# A helical minibinder against a bacterial pyridoxamine 5'-phosphate oxidase family protein

Target sequence: MEDLPVVSVLDRDECVDRLSAAPLARILVSVRCLPTALPARIRILNREKILIASTDTSILLAAQRHDVLTVQVDGVDEQDHTWSVVASGIAEVAAESEQMNDVLAGAPGFSGQLVSLPMSVVVGQRH

Starting binder: SKELKKLIEVYKGQAKELKDSAEELLKEDPDPELKKLLKELKKAAKNFRKKVKDLEEDEDISDAAARNSLGAYILILLRIAQVIRRRRQ

The site was a largely nonpolar surface of β-strands. Binder helix 1 ran from target Ile90 and Ser120 across Val68 to Cys33 and Leu34, while helix 3 covered target Val121, Val86, Leu28 and Pro35. All structures and binding outcomes here were computed, and none was tested experimentally. Each variant was built on the baseline, the best design up to that point.

## E3D

Binder Glu3 lay against target Ile90 and hydrogen-bonded to Ser120. Shortening it to aspartate reduced predicted binding. Asp3 only grazed Ser120, probably for lack of reach.

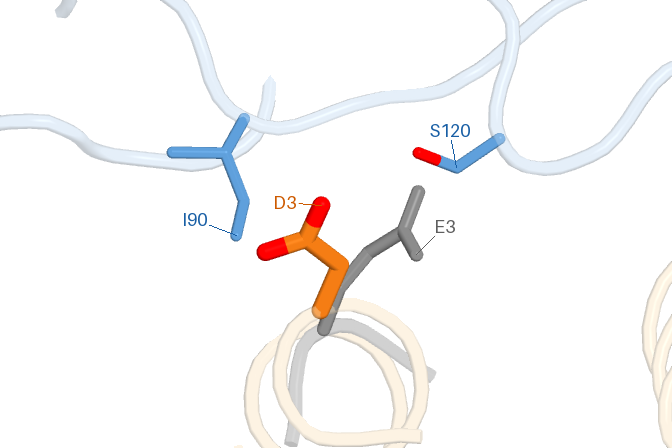
E3D beside target Ile90 and Ser120, with the old side chain gray, the new one orange and target residues blue. The close-ups each come from a single predicted structure, whose polar contacts are dashed; a bond that most other predictions lack is treated as absent in the text.

## R67Y, A72F and I74Y

Binder Arg67 hydrogen-bonded to the backbone of target Ser120, Ala72 brushed Val123, and Ile74 lightly touched Val86 and its neighbors. With all three made aromatic, the variant ranked far lower. It had no reliable docking position; the rings may have crowded the sheet, though none was tested alone.

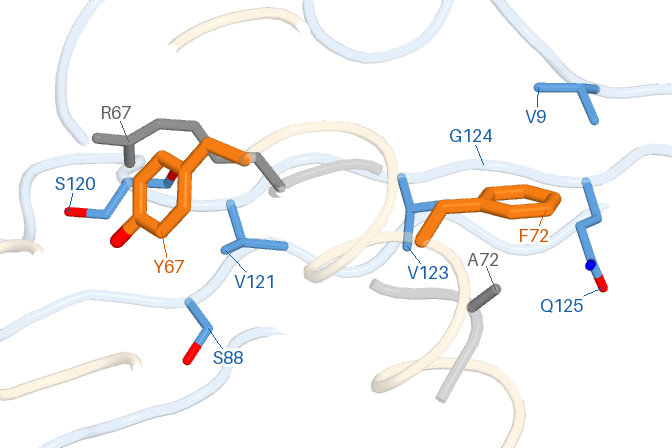
R67Y and A72F near target Ser120, Val121 and Val123, overlaid on the baseline pose.

## K6L, L7I and R67F

Binder Lys6 and Arg67 hydrogen-bonded to the target backbone at His66 and Ser120, while Leu7 sat among Val68, Ser88, Gly89 and Val121. Predicted binding fell sharply, leaving no trustworthy complex. Neither leucine nor phenylalanine can donate those bonds, and isoleucine branches closer to the backbone than leucine, so any of the mutations might have contributed.

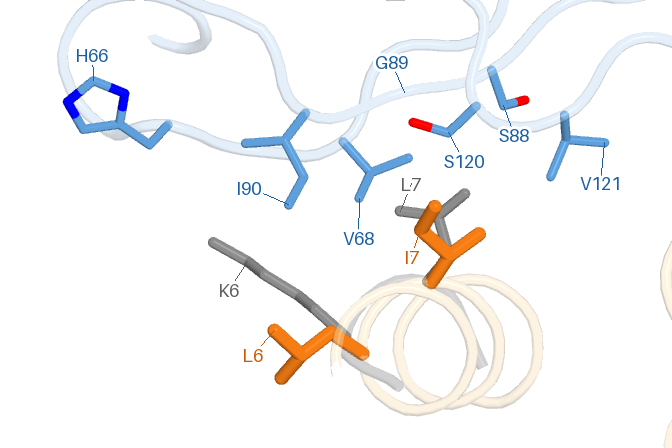
L7I and K6L near target His66, Val68, Ile90 and Val121.

## S21G, L25K and L41Q

Binder Ser21, Leu25 and Leu41 had no stable contact with the target. This variant ranked higher and became the baseline. Lys25 hydrogen-bonded to the backbone of target Arg32 and leaned on Leu34, Gln41 bonded to the Cys33 backbone, and Gly21 skimmed Cys33. The new donors plausibly suited the loop's exposed carbonyls, although the gain belonged to the three mutations together.

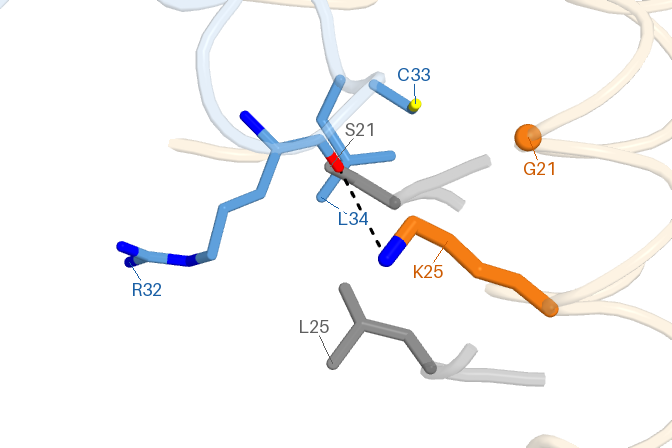
L25K and S21G by target Arg32, Cys33 and Leu34, with the old binder overlaid on the new pose.

## L7K

Binder Leu7 rested on target Val68, Gly89 and Val121. Lysine there was predicted to be very harmful, and the binder's placement became uncertain. Burying a charge against this nonpolar patch was the likely cost.

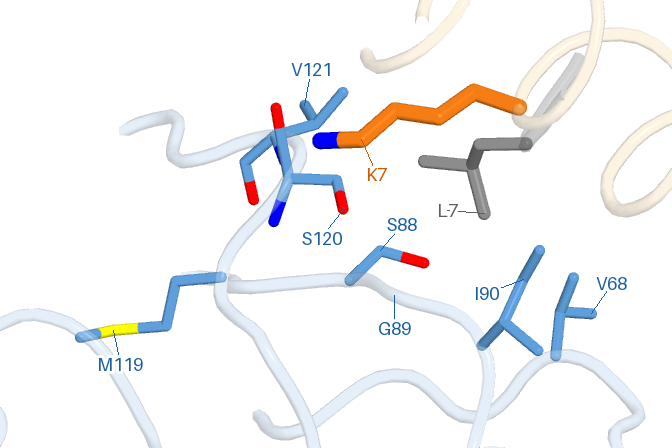
L7K near target Val68, Gly89 and Val121, overlaid on the baseline pose.

## E3R, L18P and K25A

Binder Glu3 hydrogen-bonded to target Ser120, Leu18 covered Cys33 and Leu34, and Lys25 held the Arg32 backbone. The variant was predicted to bind much more weakly, with no dependable pose. Proline may have distorted helix 1, but it came with a charge reversal and the removal of a hydrogen-bond donor.

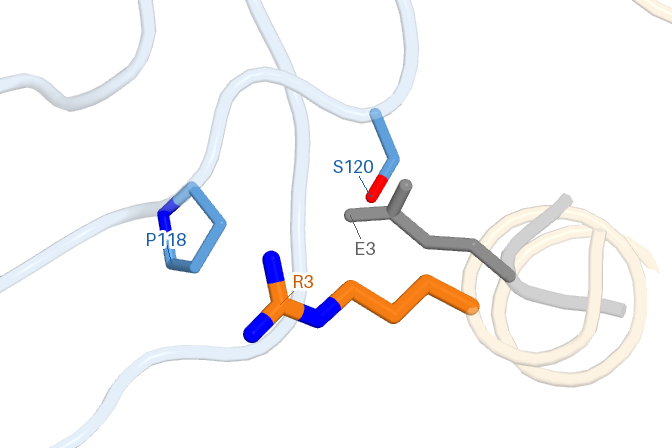
E3R beside target Pro118 and Ser120.

## L7F

Binder Leu7 contacted target Val68, Gly89 and Val121. Phenylalanine improved predicted binding and was carried forward. Its ring also reached target Ser88 and Ser120, probably filling the space that Gly89 leaves by having no side chain. Nearby, binder Gln14 gained a hydrogen bond to the target's Val68 backbone, while binder Tyr11 lost its bonds to target Thr70 and Ser88.

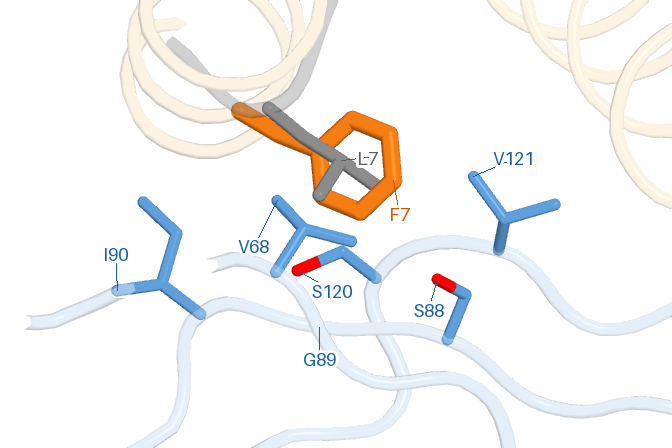
L7F among target Val68, Ser88, Gly89, Ser120 and Val121.

## F7T, G21L and K25I

Binder Phe7 occupied the patch around target Gly89, Gly21 grazed Cys33, and Lys25 bonded to the Arg32 backbone. The combination ranked far lower and could not be placed with confidence. Threonine probably underfilled the patch and isoleucine could not keep the bond, but their effects were not separated from that of G21L.

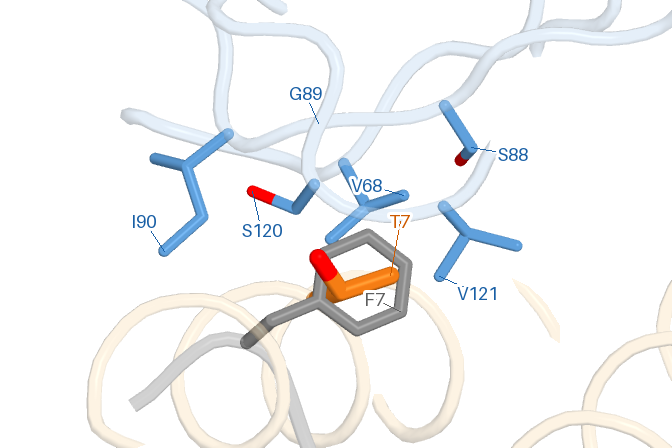
F7T near target Val68, Gly89 and Val121, overlaid on the baseline pose.

## R67T, L75W and R79P

Binder Arg67 bonded to the backbone of target Ser120, Leu75 made glancing contact with Val86 and Gln125, and Arg79 had no regular partner. Predicted binding improved, making this the new baseline. Trp75 spread across target Ser84, Val86, Val123, Gly124 and Gln125, whereas Thr67 touched the target only lightly and Pro79 made no stable contact. A broad indole lying on the sheet was a plausible explanation, though L75W was never isolated.

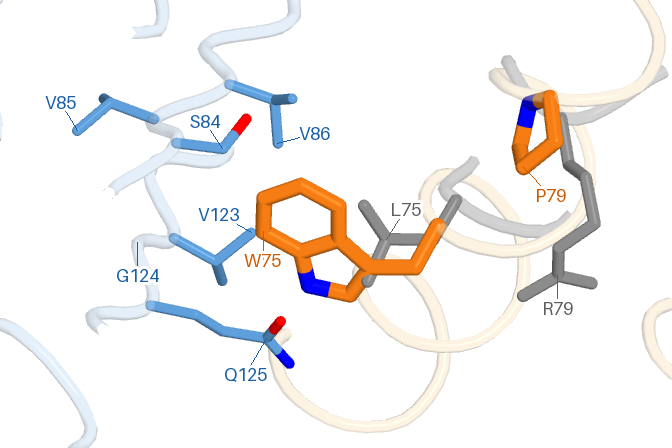
L75W and R79P, with target Ser84, Val86, Val123, Gly124 and Gln125.

## F7L, V10I and W75L

Binder Phe7 and Trp75 covered the patches around target Gly89 and Gly124, and Val10 touched Val68 and Ile90. This variant was predicted to bind far more weakly. Ile10 kept the same partners, but Leu7 lost target Ser120, Leu75 hardly reached the sheet, and binder Gln14 let go of target Asp67 and Val68. Removing both rings probably sacrificed too much buried surface.

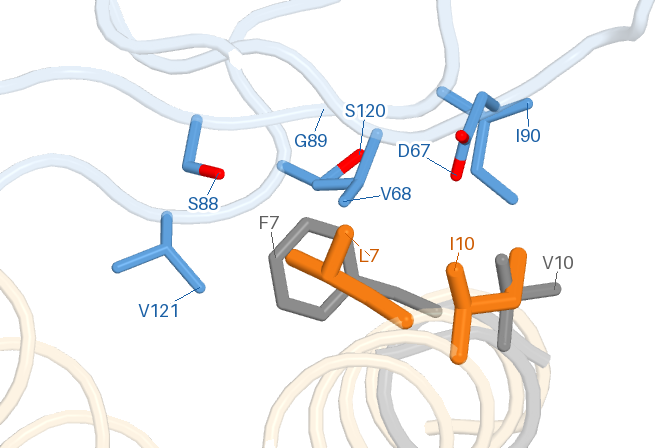
F7L and V10I near target Val68, Gly89, Ile90 and Val121.

## A81L

Binder Ala81 sat against target Pro35 and Thr36. Leucine greatly reduced predicted binding, and no convincing pose emerged. Helix 3 apparently passed too close to the target here to admit the larger side chain.

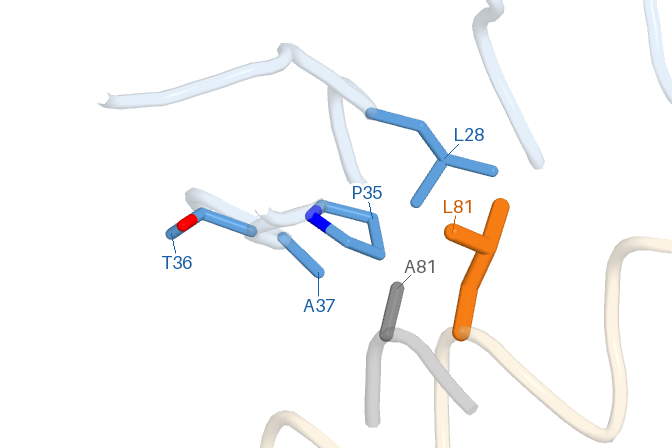
A81L beside target Leu28, Pro35, Thr36 and Ala37.

## F7S

Binder Phe7 lay among target Val68, Ser88, Gly89, Ser120 and Val121. With serine, the design ranked much lower and lacked a well-defined binding mode. A small polar group presumably left the nonpolar patch uncovered.

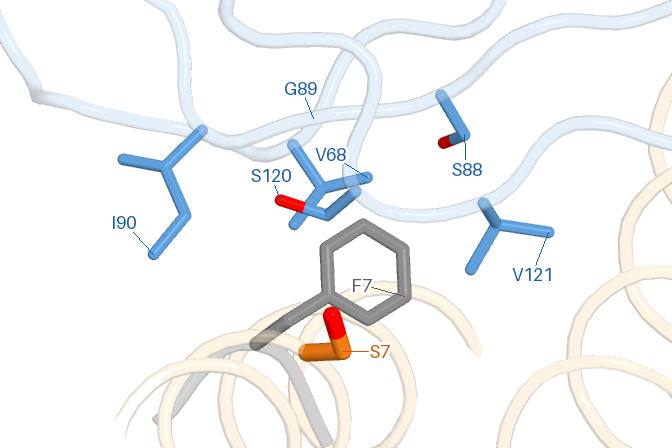
F7S near target Val68, Gly89 and Val121, overlaid on the baseline pose.

## K25Y, W75N and R85Q

Binder Lys25 engaged target Arg32 through Leu34, Trp75 spanned Val86 and the strand around Gly124, and Arg85 rested on Leu38. Together the mutations were predicted to be harmful. Tyr25 retained the backbone bond and Gln85 shifted to target Thr36 and Ala37, but Asn75 scarcely met the sheet. Losing the indole was a likely, though unproven, cause.

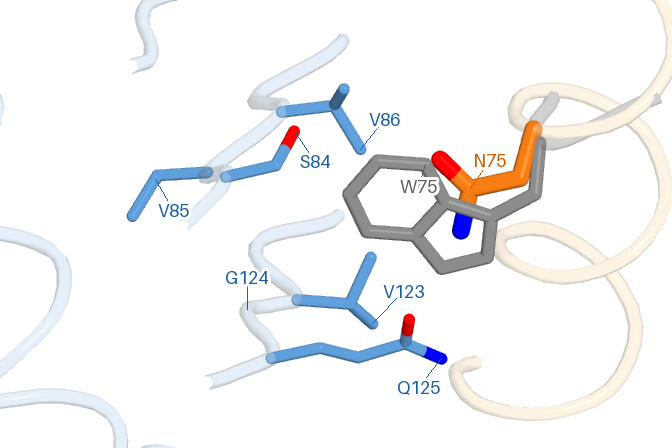
W75N near target Ser84, Val86, Val123 and Gln125.

## E3Q

By this stage, binder Glu3 had no persistent target contact. Glutamine left predicted binding essentially unchanged, and the baseline was kept. Gln3 hydrogen-bonded to target Ser120, but an exposed bond that competes with water may add little.

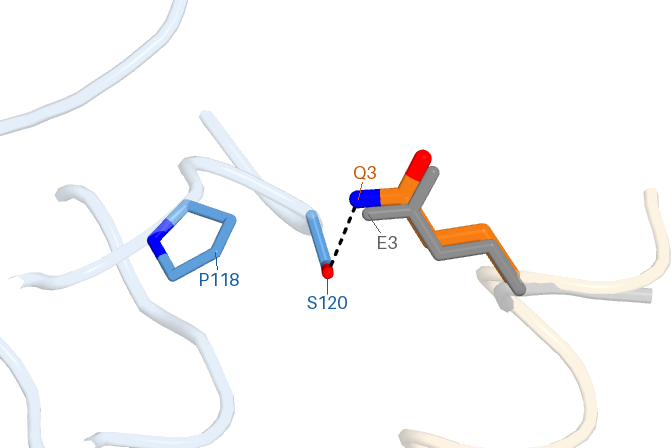
E3Q beside target Pro118 and Ser120.

## L18P

Binder Leu18 lay on target Cys33 and Leu34. Proline alone was predicted to be severely harmful. It kept only a faint contact with Cys33, and binder Lys25 lost its bond to target Arg32. Lacking a backbone NH, proline probably disturbed helix 1 where it met the loop.

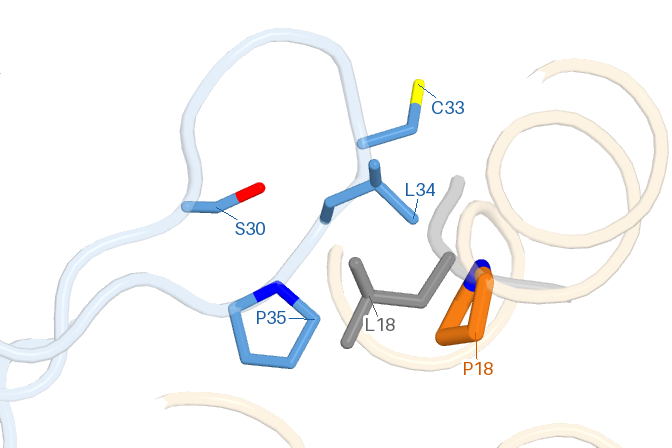
L18P near target Ser30, Cys33, Leu34 and Pro35.

## L18F, L70I and I74V

Binder Leu18, Leu70 and Ile74 touched target Cys33 and Leu34, Val121, and Val86, respectively. The variant ranked about level with the baseline and was not adopted. Ile70 and Val74 kept their partners, while Phe18 added target Leu28, Ser30 and Pro35. Binder Lys25 lost its bond to target Arg32, which may have offset the extra packing.

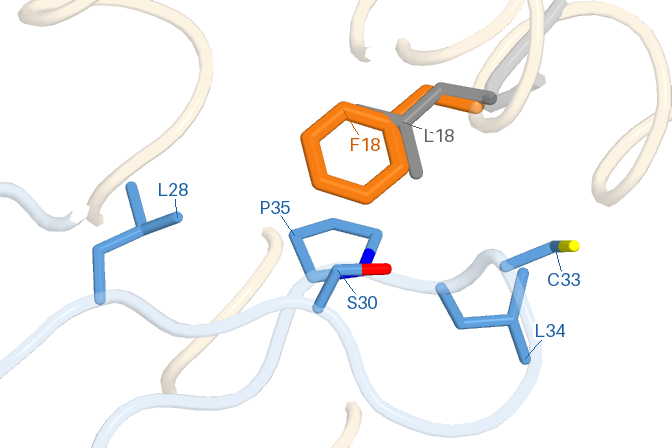
L18F among target Leu28, Ser30, Cys33, Leu34 and Pro35.

## The final design

The best design carried L7F, S21G, L25K, L41Q, R67T, L75W and R79P. It ranked far higher than the starting binder, and its interface was modelled with confidence.

Final binder: SKELKKFIEVYKGQAKELKDGAEEKLKEDPDPELKKLLKEQKKAAKNFRKKVKDLEEDEDISDAAATNSLGAYIWILLPIAQVIRRRRQ

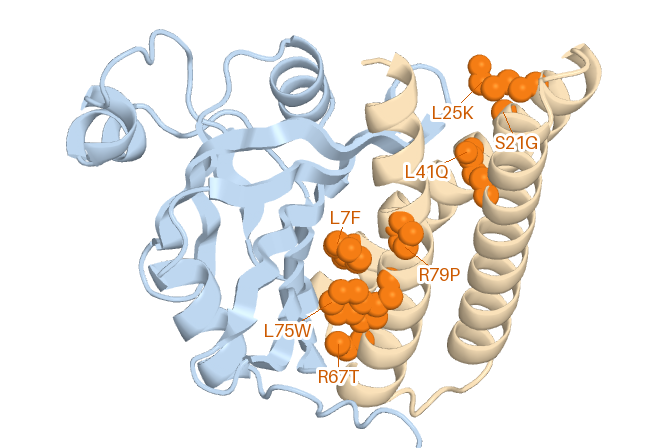
The final complex, with the target pale blue, the binder pale orange and side chains that differ from the start as orange spheres.

## What the target wants from a binder

The predictions favored large nonpolar side chains over the target's strand glycines. The clearest case was phenylalanine at binder position 7, between target Val68, Gly89 and Val121. Tryptophan at position 75, across target Val86 and Val123 through Gln125, was supported only in combination with other mutations.

At the target's Arg32–Cys33 loop, the models favored backbone hydrogen bonds from binder Lys25 and Gln41, alongside a helix-compatible hydrophobe at position 18. Binder position 81 was best left small against target Pro35, and positions 70 and 74 tolerated conservative aliphatic swaps.

The predictions argued against charged or small polar residues at binder position 7, proline at 18, bulk at 81, aspartate at 3, and aromatics placed together at 67, 72 and 74.